Minibinder against Cas2: what each substitution did at the interface

The landmark of this site is a tryptophan on a target helix, a broad, greasy surface that a binder can cover. The target is the CRISPR-associated endoribonuclease Cas2 from Alphaproteobacteria, and the binder is a small helical protein. All structures and binding outcomes discussed here came from computation; nothing was measured in a lab, so whether any of these designs really binds is unknown.

Target sequence: MALFVISYDLHNQRDYPRIWQRLEELGAAKLLESLWLLDINNSTTEVRDHLKSYIDQDDSLAVIELKQGSMWATVRAMPNGINWLKQHLRS

Starting binder sequence: SYIARQLSGPGGDAKLQAIAANEEALRAFARQVSKEAGLTDEEDIEWVYLMLRFLVKVDGLTYRQLIRTFRRMARRHPGSEDAEILERVVRVLQ

This is the structural model for those sequences.
Amino acid sequence: MALFVISYDLHNQRDYPRIWQRLEELGAAKLLESLWLLDINNSTTEVRDHLKSYIDQDDSLAVIELKQGSMWATVRAMPNGINWLKQHLRS
Amino acid sequence: SYIARQLSGPGGDAKLQAIAANEEALRAFARQVSKEAGLTDEEDIEWVYLMLRFLVKVDGLTYRQLIRTFRRMARRHPGSEDAEILERVVRVLQ
Repeated sequence: MALFVISYDLHNQRDYPRIWQRLEELGAAKLLESLWLLDINNSTTEVRDHLKSYIDQDDSLAVIELKQGSMWATVRAMPNGINWLKQHLRS
Repeated sequence: SYIARQLSGPGGDAKLQAIAANEEALRAFARQVSKEAGLTDEEDIEWVYLMLRFLVKVDGLTYRQLIRTFRRMARRHPGSEDAEILERVVRVLQ
């Protein structure tokens, strides 16, 4: 059981639906336009390698593991991402 | 435009969500937006549909937020073919 922040920077607007669809299929929650939260039983590098196949060769991707109990704060973030934070990172 | 008149006023956000909740309605809406934007390529029309599905149905954006998001995306890569398509779509929606 591991918690991740995932963010990307895509060069082609055409590519957004492909990575969005895969993140939705994995049960990730969108917090900001290009920042998602994921609970999955995989390593950081496994998550990175998997999602890399859903973006273009010149695109950027970051996967950062969150520690349990990490504090968080948001302003005008998306509801699904806020609910994910409440469920997984209780304060 | 006709689309803008229907969706920018009171109750427009509820109408937008009702469209997004019905797959056939959403595809028809995407085709109408694409037609008014002058898009004839089926790949472009499918892209507009996918953008609307994720931004409206999945993300729950309001009509105003949808327009702002398309503008932001277009401005990240100005002059690209994709940015030009998004600008056409914005003109249809505003």

The tryptophan is Trp20. Around it on the same target helix sit Gln13, Arg14, Tyr16, Pro17, Gln21 and Glu24, with Lys30 and Glu33 nearby. So the site is a greasy patch ringed by charges of both signs. In the starting model, binder helix 4 covered Pro17 and Trp20 with Trp47, Leu50, Met51, Phe54 and Leu55, while Asp44 and Asp59 paired with the target's Arg14 and Lys30. Helices 5 and 6 handled the other side, where His77, Asp82 and Leu86 met Gln13 and its neighbors. Each variant below was built on the parent, meaning the best design up to that point.

1. What aspartate 82 to serine, alanine 83 to methionine and leucine 86 to arginine produced together, where the target was concerned, was much weaker predicted binding. The parent stayed the starting design. All three positions are on helix 6. Asp82 had made a salt bridge with the target's Arg14 and packed against Gln13, Leu86 had also packed on Gln13, and Ala83 had hardly touched it. The variant gave no reliable model of the complex, so there are no new contacts to read. A likely factor is that serine has no charge to offer Arg14, though the three substitutions can't be separated.

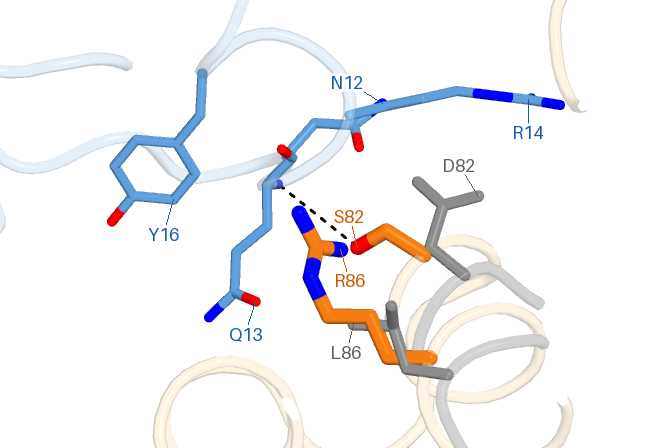
Aspartate 82 to serine and leucine 86 to arginine, with the old side chains in gray, the new ones in orange and target residues including Gln13 and Arg14 in blue. Only one of the repeated predictions is pictured each time, with dashes for its possible hydrogen bonds; some don't hold up in repeat predictions, and the text doesn't count them.

2. In the model, leucine 55 to methionine, aspartate 59 to histidine and methionine 73 to lysine rendered the binder far less sticky toward the target. The parent was unchanged. On helix 4, Leu55 had packed on the target's Trp20, but Met55 only grazed it. Asp59 had paired with Lys30; His59 kept a hydrogen bond there and reached Trp20 and Trp36. On helix 5, Lys73 gained a salt bridge with the target's Glu33 but gave up Met73's packing on Gln13 and Tyr16. One plausible reason is that histidine is a poorer charge partner for Lys30 than aspartate, but the blame can't be assigned within the trio.

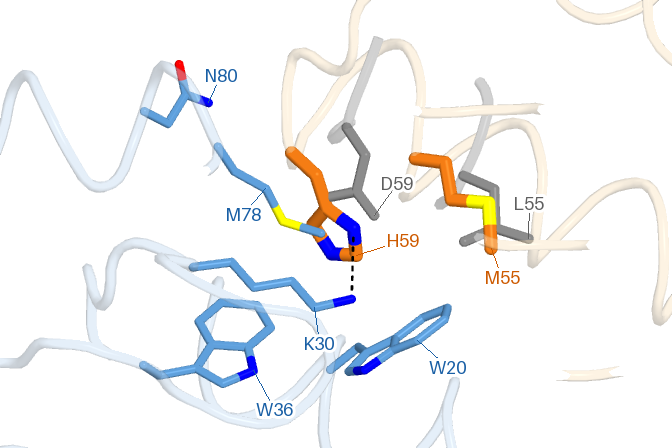
Aspartate 59 to histidine and leucine 55 to methionine, shown with target residues including Trp20, Lys30 and Trp36.

3. For predicted binding to the target, tryptophan 47 to valine, phenylalanine 54 to tyrosine and histidine 77 to phenylalanine were, as a set, very harmful. The parent still stood. Trp47 on helix 4 had covered the target's Gln13, Arg14 and Pro17, and Phe54, further along, had covered Pro17, Trp20 and Gln21. His77 on helix 5 had packed on His11 and Gln13, with its side chain hydrogen-bonded to the backbone of His11. No trustworthy pose came out for the variant. Valine is much smaller than tryptophan, so lost coverage may have contributed, but that is only an inference from a three-part change.

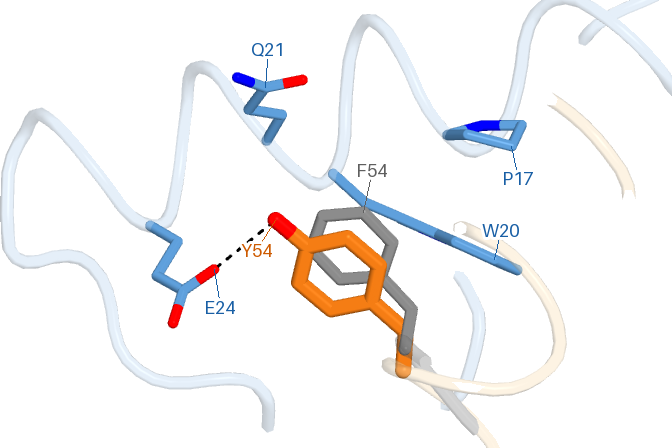
Phenylalanine 54 to tyrosine, shown with target residues Pro17, Trp20, Gln21 and Glu24.

4. Quick pass on phenylalanine 54 to histidine, valine 58 to lysine and alanine 74 to leucine: together they seemed to help predicted binding, and all three were carried into the new parent. On helix 4, His54 kept packing on the target's Trp20 and Gln21, let go of Pro17, and added a hydrogen bond to Glu24. Lys58 formed a salt bridge with that same glutamate, where Val58 had made only slight contact. Leu74, on helix 5, settled on nothing in the target. Arg53 lost its own salt bridge with Glu24, while His77 picked up Tyr16. The gain may come from polar and positive groups suiting Glu24 better than greasy ones, though no single substitution can claim it.

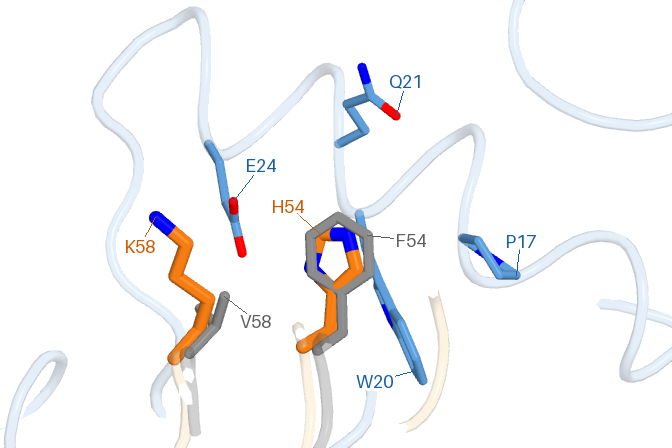
Phenylalanine 54 to histidine and valine 58 to lysine, shown with target residues Pro17, Trp20, Gln21 and Glu24.

5. What tryptophan 47 to glutamine, histidine 77 to tyrosine and alanine 83 to tyrosine produced, where the target was concerned, was much weaker predicted binding. The parent from variant 4 was kept. Gln47 still lay against the target's Arg14 but lost Gln13 and Pro17. Tyr77 held on to Leu10 and His11 and dropped Gln13 and Tyr16. Tyr83, on helix 6, gained a good deal, touching His11, Asn12, Gln13 and Tyr16. Against that, Asp82 lost its salt bridge with Arg14. The added bulk on helices 5 and 6 may have pushed Asp82 out of place, which would make the new contacts a bad trade.

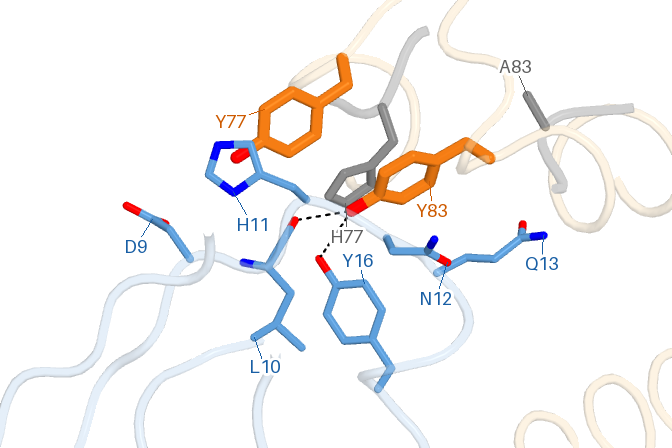
Histidine 77 to tyrosine and alanine 83 to tyrosine, shown with target residues including Leu10, His11, Gln13 and Tyr16.

6. In the model, arginine 53 to tyrosine, made alone, rendered the binder stickier toward the target, and it was carried into the new parent. This helix 4 residue sits at the edge of the interface. Arg53 had only brushed the target's Gln21, and Tyr53 did little more, just reaching Gln21 and Glu24. Nearby, His54 regained packing on Pro17. Those changes are too small to explain the improvement, so the substitution is credited but the mechanism stays open.

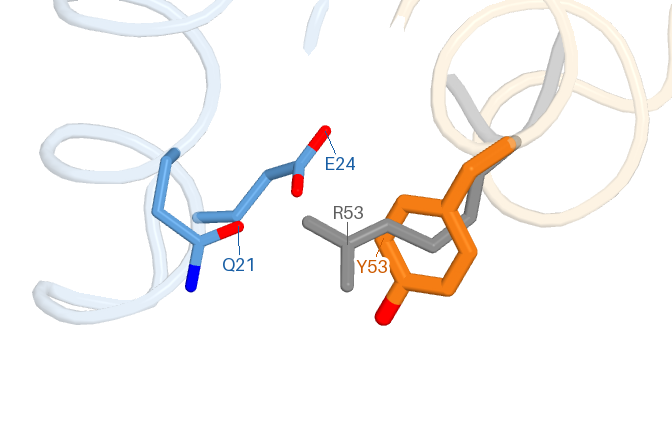
Arginine 53 to tyrosine, shown with target residues Gln21 and Glu24.

7. For predicted binding to the target, arginine 76 to isoleucine, serine 80 to threonine and isoleucine 85 to valine were, taken together, inconsequential. The parent from variant 6 was kept. Arg76 on helix 5 had a hydrogen bond to the target's Tyr16 and a salt bridge with Glu33, and Ile76 replaced them with no lasting contact. Thr80, in a loop, and Val85, on helix 6, touched the target as lightly as the residues they replaced. Perhaps Arg76's polar contacts were worth little overall, unless one of the other substitutions offset their loss.

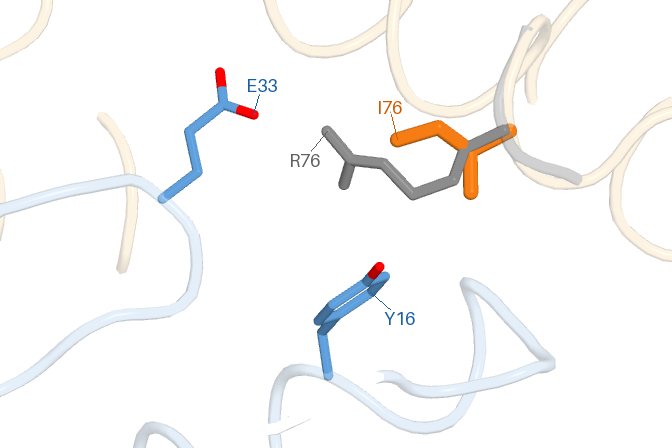
Arginine 76 to isoleucine, shown with target residues Tyr16 and Glu33.

8. Quick pass on leucine 55 to isoleucine, methionine 73 to tryptophan and leucine 86 to valine: the set seemed to hurt predicted binding badly, and the parent was unchanged. Leu55 had packed on the target's Trp20, Met73 on Tyr16 and Trp20, and Leu86 had just touched Gln13. The variant's pose could not be trusted, so its contacts say nothing. Tryptophan is much bulkier than methionine and may not have fitted between the helix and the target, but that is a guess about one of three changes.

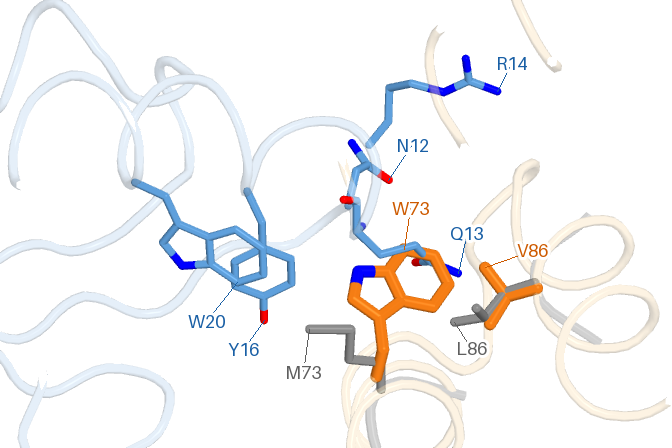
Methionine 73 to tryptophan and leucine 86 to valine, with the variant laid onto the earlier design's pose, near target residues including Gln13, Tyr16 and Trp20.

9. What aspartate 82 to histidine produced on its own, where the target was concerned, was weaker predicted binding. The parent was unchanged. Asp82 had made a salt bridge with the target's Arg14, packed on Arg14 and Gln13, and hydrogen-bonded to Gln13 through its own backbone. His82 merely packed on Arg14. Since this was a single substitution, the loss belongs to position 82, and the likely reason is that histidine lacks the negative charge that paired with Arg14.

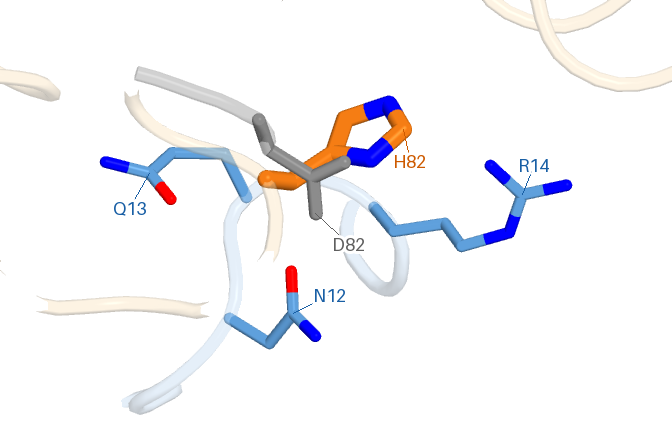
Aspartate 82 to histidine, shown with target residues Asn12, Gln13 and Arg14.

10. In the model, histidine 54 to alanine, arginine 72 to glutamate and aspartate 82 to glutamate rendered the binder far less sticky toward the target. The parent still stood. His54 had covered Pro17, Trp20 and Gln21 and hydrogen-bonded to Glu24, Arg72 on helix 5 had made a salt bridge with the target's Glu33, and Asp82 had paired with Arg14. No dependable pose emerged. Glutamate at 72 would put a negative charge near the negative Glu33, a likely source of repulsion, but the other two changes could also have done damage.

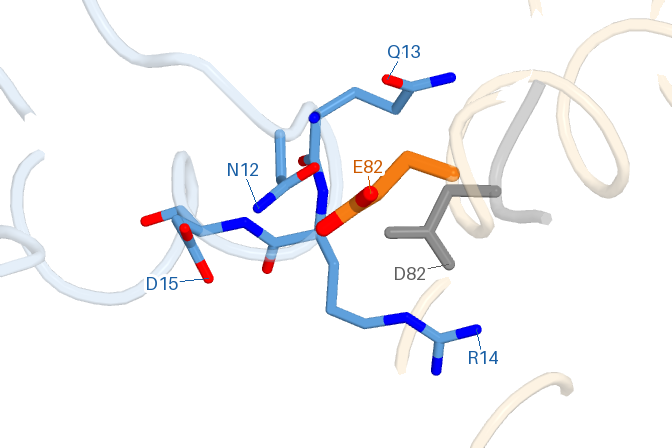
Aspartate 82 to glutamate, with the variant laid onto the earlier design's pose, near target residues including Gln13 and Arg14.

11. For predicted binding to the target, leucine 50 to glutamine, arginine 72 to tryptophan and proline 78 to arginine were beneficial as a set, and all three were carried into the new parent. Gln50 on helix 4 still packed on the target's Pro17. Trp72 gave up the salt bridge with Glu33 but lay against both Tyr16 and Glu33. Arg78, in a loop, had no settled contact, and neither had Pro78. Thr69 gained a hydrogen bond to Glu33, while Trp47 lost its packing on Gln13 and Pro17. An aromatic side chain beside Tyr16 is a plausible contributor, though the three were never tested apart.

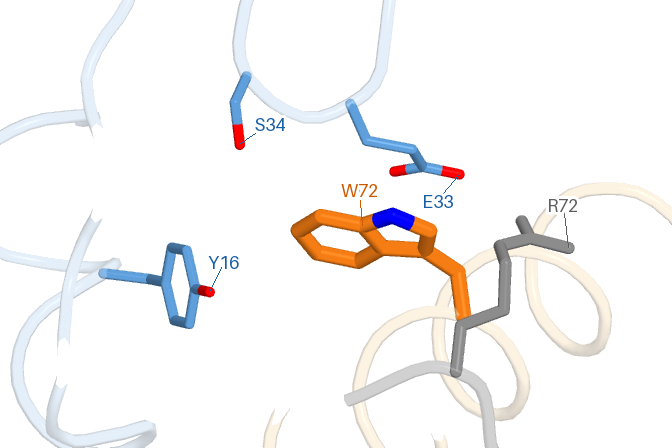
Arginine 72 to tryptophan, shown with target residues Tyr16, Glu33 and Ser34.

12. Quick pass on histidine 77 to leucine, a lone substitution: it seemed to hurt predicted binding, so the parent from variant 11 was kept. His77 had packed on the target's His11, Asn12, Gln13 and Tyr16 and hydrogen-bonded to Tyr16. Leu77 still covered the first three but lost Tyr16 altogether. Asp82's salt bridge with Arg14 went too, even as Trp47 recovered Gln13 and Pro17. The simplest inference is that leucine can't supply the polar contact that histidine made.

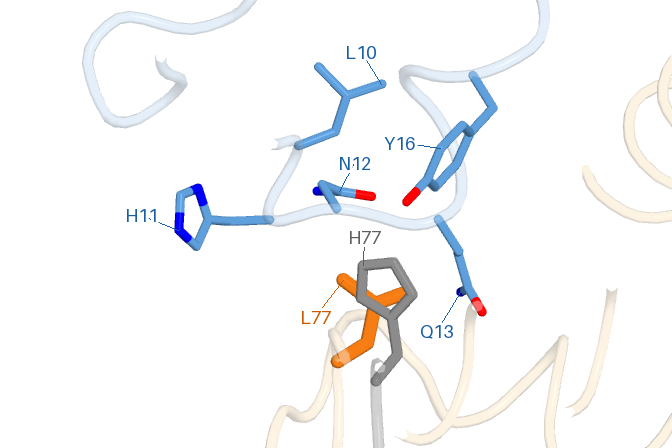
Histidine 77 to leucine, shown with target residues including His11, Gln13 and Tyr16.

13. What leucine 55 to arginine produced, again as a single substitution, was much weaker predicted binding where the target was concerned. The parent was unchanged. Leu55 sits on helix 4 and had packed on the target's Trp20. With arginine there, no credible pose was found. A charged side chain is probably a poor replacement for a greasy one against that tryptophan.

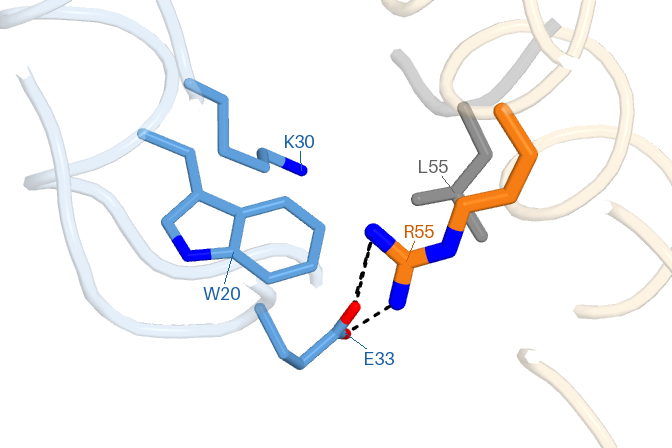
Leucine 55 to arginine, shown with target residues Trp20, Lys30 and Glu33.

14. In the model, lysine 58 to serine, made alone, rendered the binder no more or less sticky toward the target, and the parent kept its lysine. Lys58 had packed on the target's Glu24, with its backbone hydrogen-bonded to Asn80. Ser58 kept both contacts and added a hydrogen bond to Glu24. A small polar group may serve about as well as a positive one here.

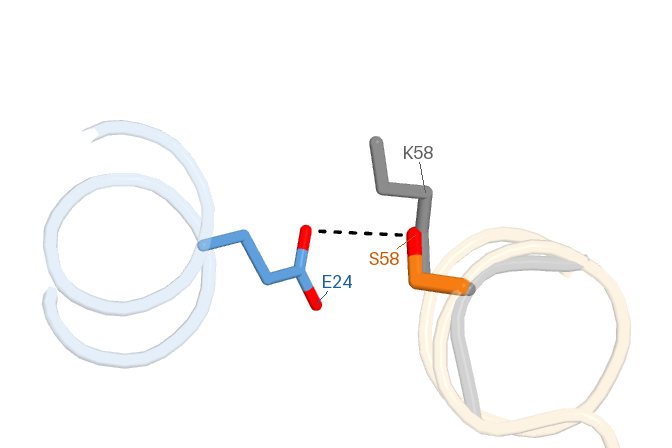
Lysine 58 to serine, shown with target residue Glu24.

15. For predicted binding to the target, histidine 54 to phenylalanine, histidine 77 to tyrosine and isoleucine 85 to tyrosine were very harmful in combination. The parent was unchanged. Phe54 covered the same target residues as His54 but lost the hydrogen bond to Glu24. Tyr77 kept all of His77's contacts and added Leu10, and Tyr85 on helix 6 gained a hydrogen bond to Arg14. Elsewhere, Lys58's backbone lost Asn80, and packing on Lys30 and Glu33 thinned. On balance these contacts don't explain so large a drop.

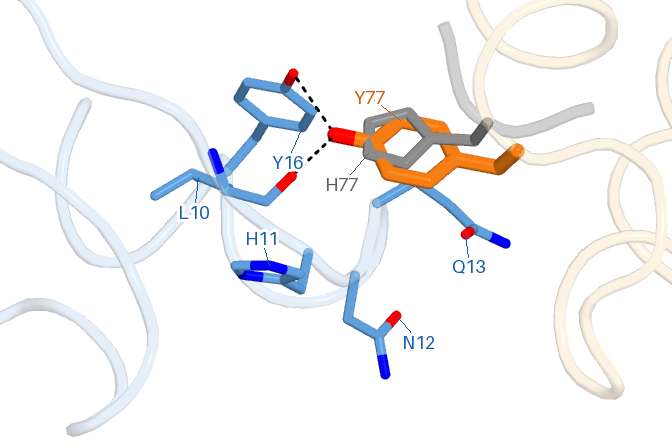
Histidine 77 to tyrosine, shown with target residues including Leu10, His11, Gln13 and Tyr16.

16. Quick pass on glycine 60 to leucine, arginine 68 to alanine and methionine 73 to isoleucine: the set seemed binding-neutral by prediction, and the parent was kept. Leu60, in a loop, only skimmed the target's Pro79 and Asn80. Ala68 on helix 5 lost the side-chain hydrogen bond to the backbone of Arg76. Ile73 packed on Tyr16 but no longer on Gln13 or Trp20, while Trp47 regained Gln13. Isoleucine is still greasy, which may be enough beside Tyr16, although gains and losses could also have canceled out.

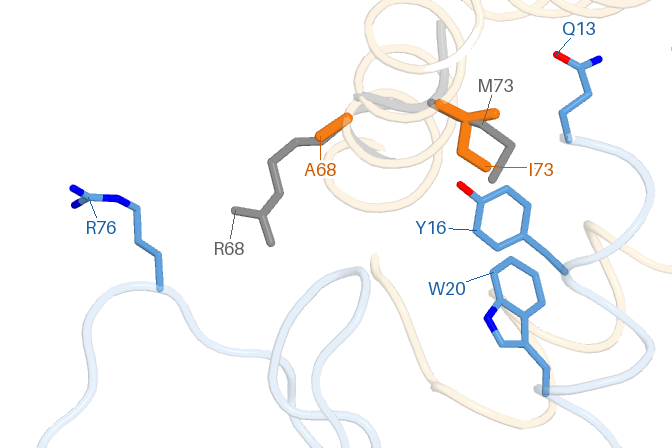
Methionine 73 to isoleucine and arginine 68 to alanine, shown with target residues Gln13, Tyr16, Trp20 and Arg76.

The overall best was therefore the parent set by variant 11, predicted to bind far better than the starting design. It carries glutamine 50, tyrosine 53, histidine 54, lysine 58, tryptophan 72, leucine 74 and arginine 78.

Final binder sequence: SYIARQLSGPGGDAKLQAIAANEEALRAFARQVSKEAGLTDEEDIEWVYQMLYHLVKKDGLTYRQLIRTFRWMLRRHRGSEDAEILERVVRVLQ

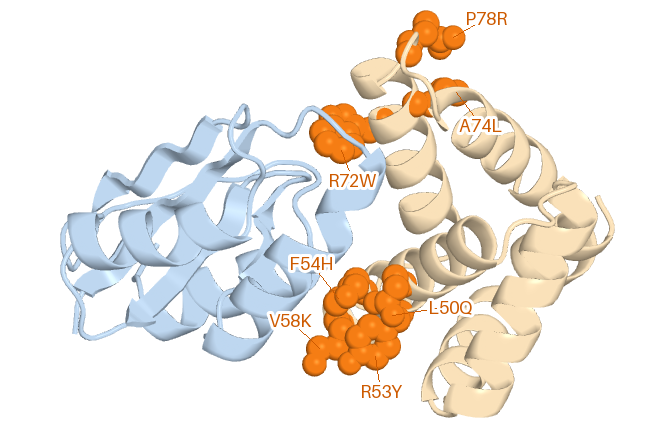
The whole final complex, with the target in pale blue, the binder in pale orange and the side chains that differ from the start as orange spheres.

What does this target want from a binder? The predictions favor a greasy side chain at 55 against Trp20. Arginine failed there on its own, while methionine and isoleucine appeared only in losing sets, so leucine is the safe choice. They favor aspartate at 82, facing Arg14: histidine alone was worse, and serine and glutamate fell within losing combinations. They also favor histidine at 77, near His11 and Tyr16. Leucine alone was worse, and phenylalanine and tyrosine never appeared in a set that held up.

Around Glu24, polar groups look suitable. Histidine at 54 arrived in a winning set, and lysine and serine at 58 scored alike. Tyrosine at 53 helped by itself, for reasons the contacts don't show. Tryptophan at 72, beside Tyr16 and Glu33, came with a gain but shares the credit. Position 73 seems to accept methionine or isoleucine, whereas lysine and tryptophan sat in losing sets. Keeping tryptophan at 47 and aspartate at 59 is prudent, though their replacements were never tested alone.

The things to avoid, as far as these predictions go, are losing the negative charge opposite Arg14, putting a positive charge against Trp20, and, more tentatively, placing a negative charge next to Glu33. Extra contacts are no guarantee either: some variants gained several and were still predicted to bind much worse.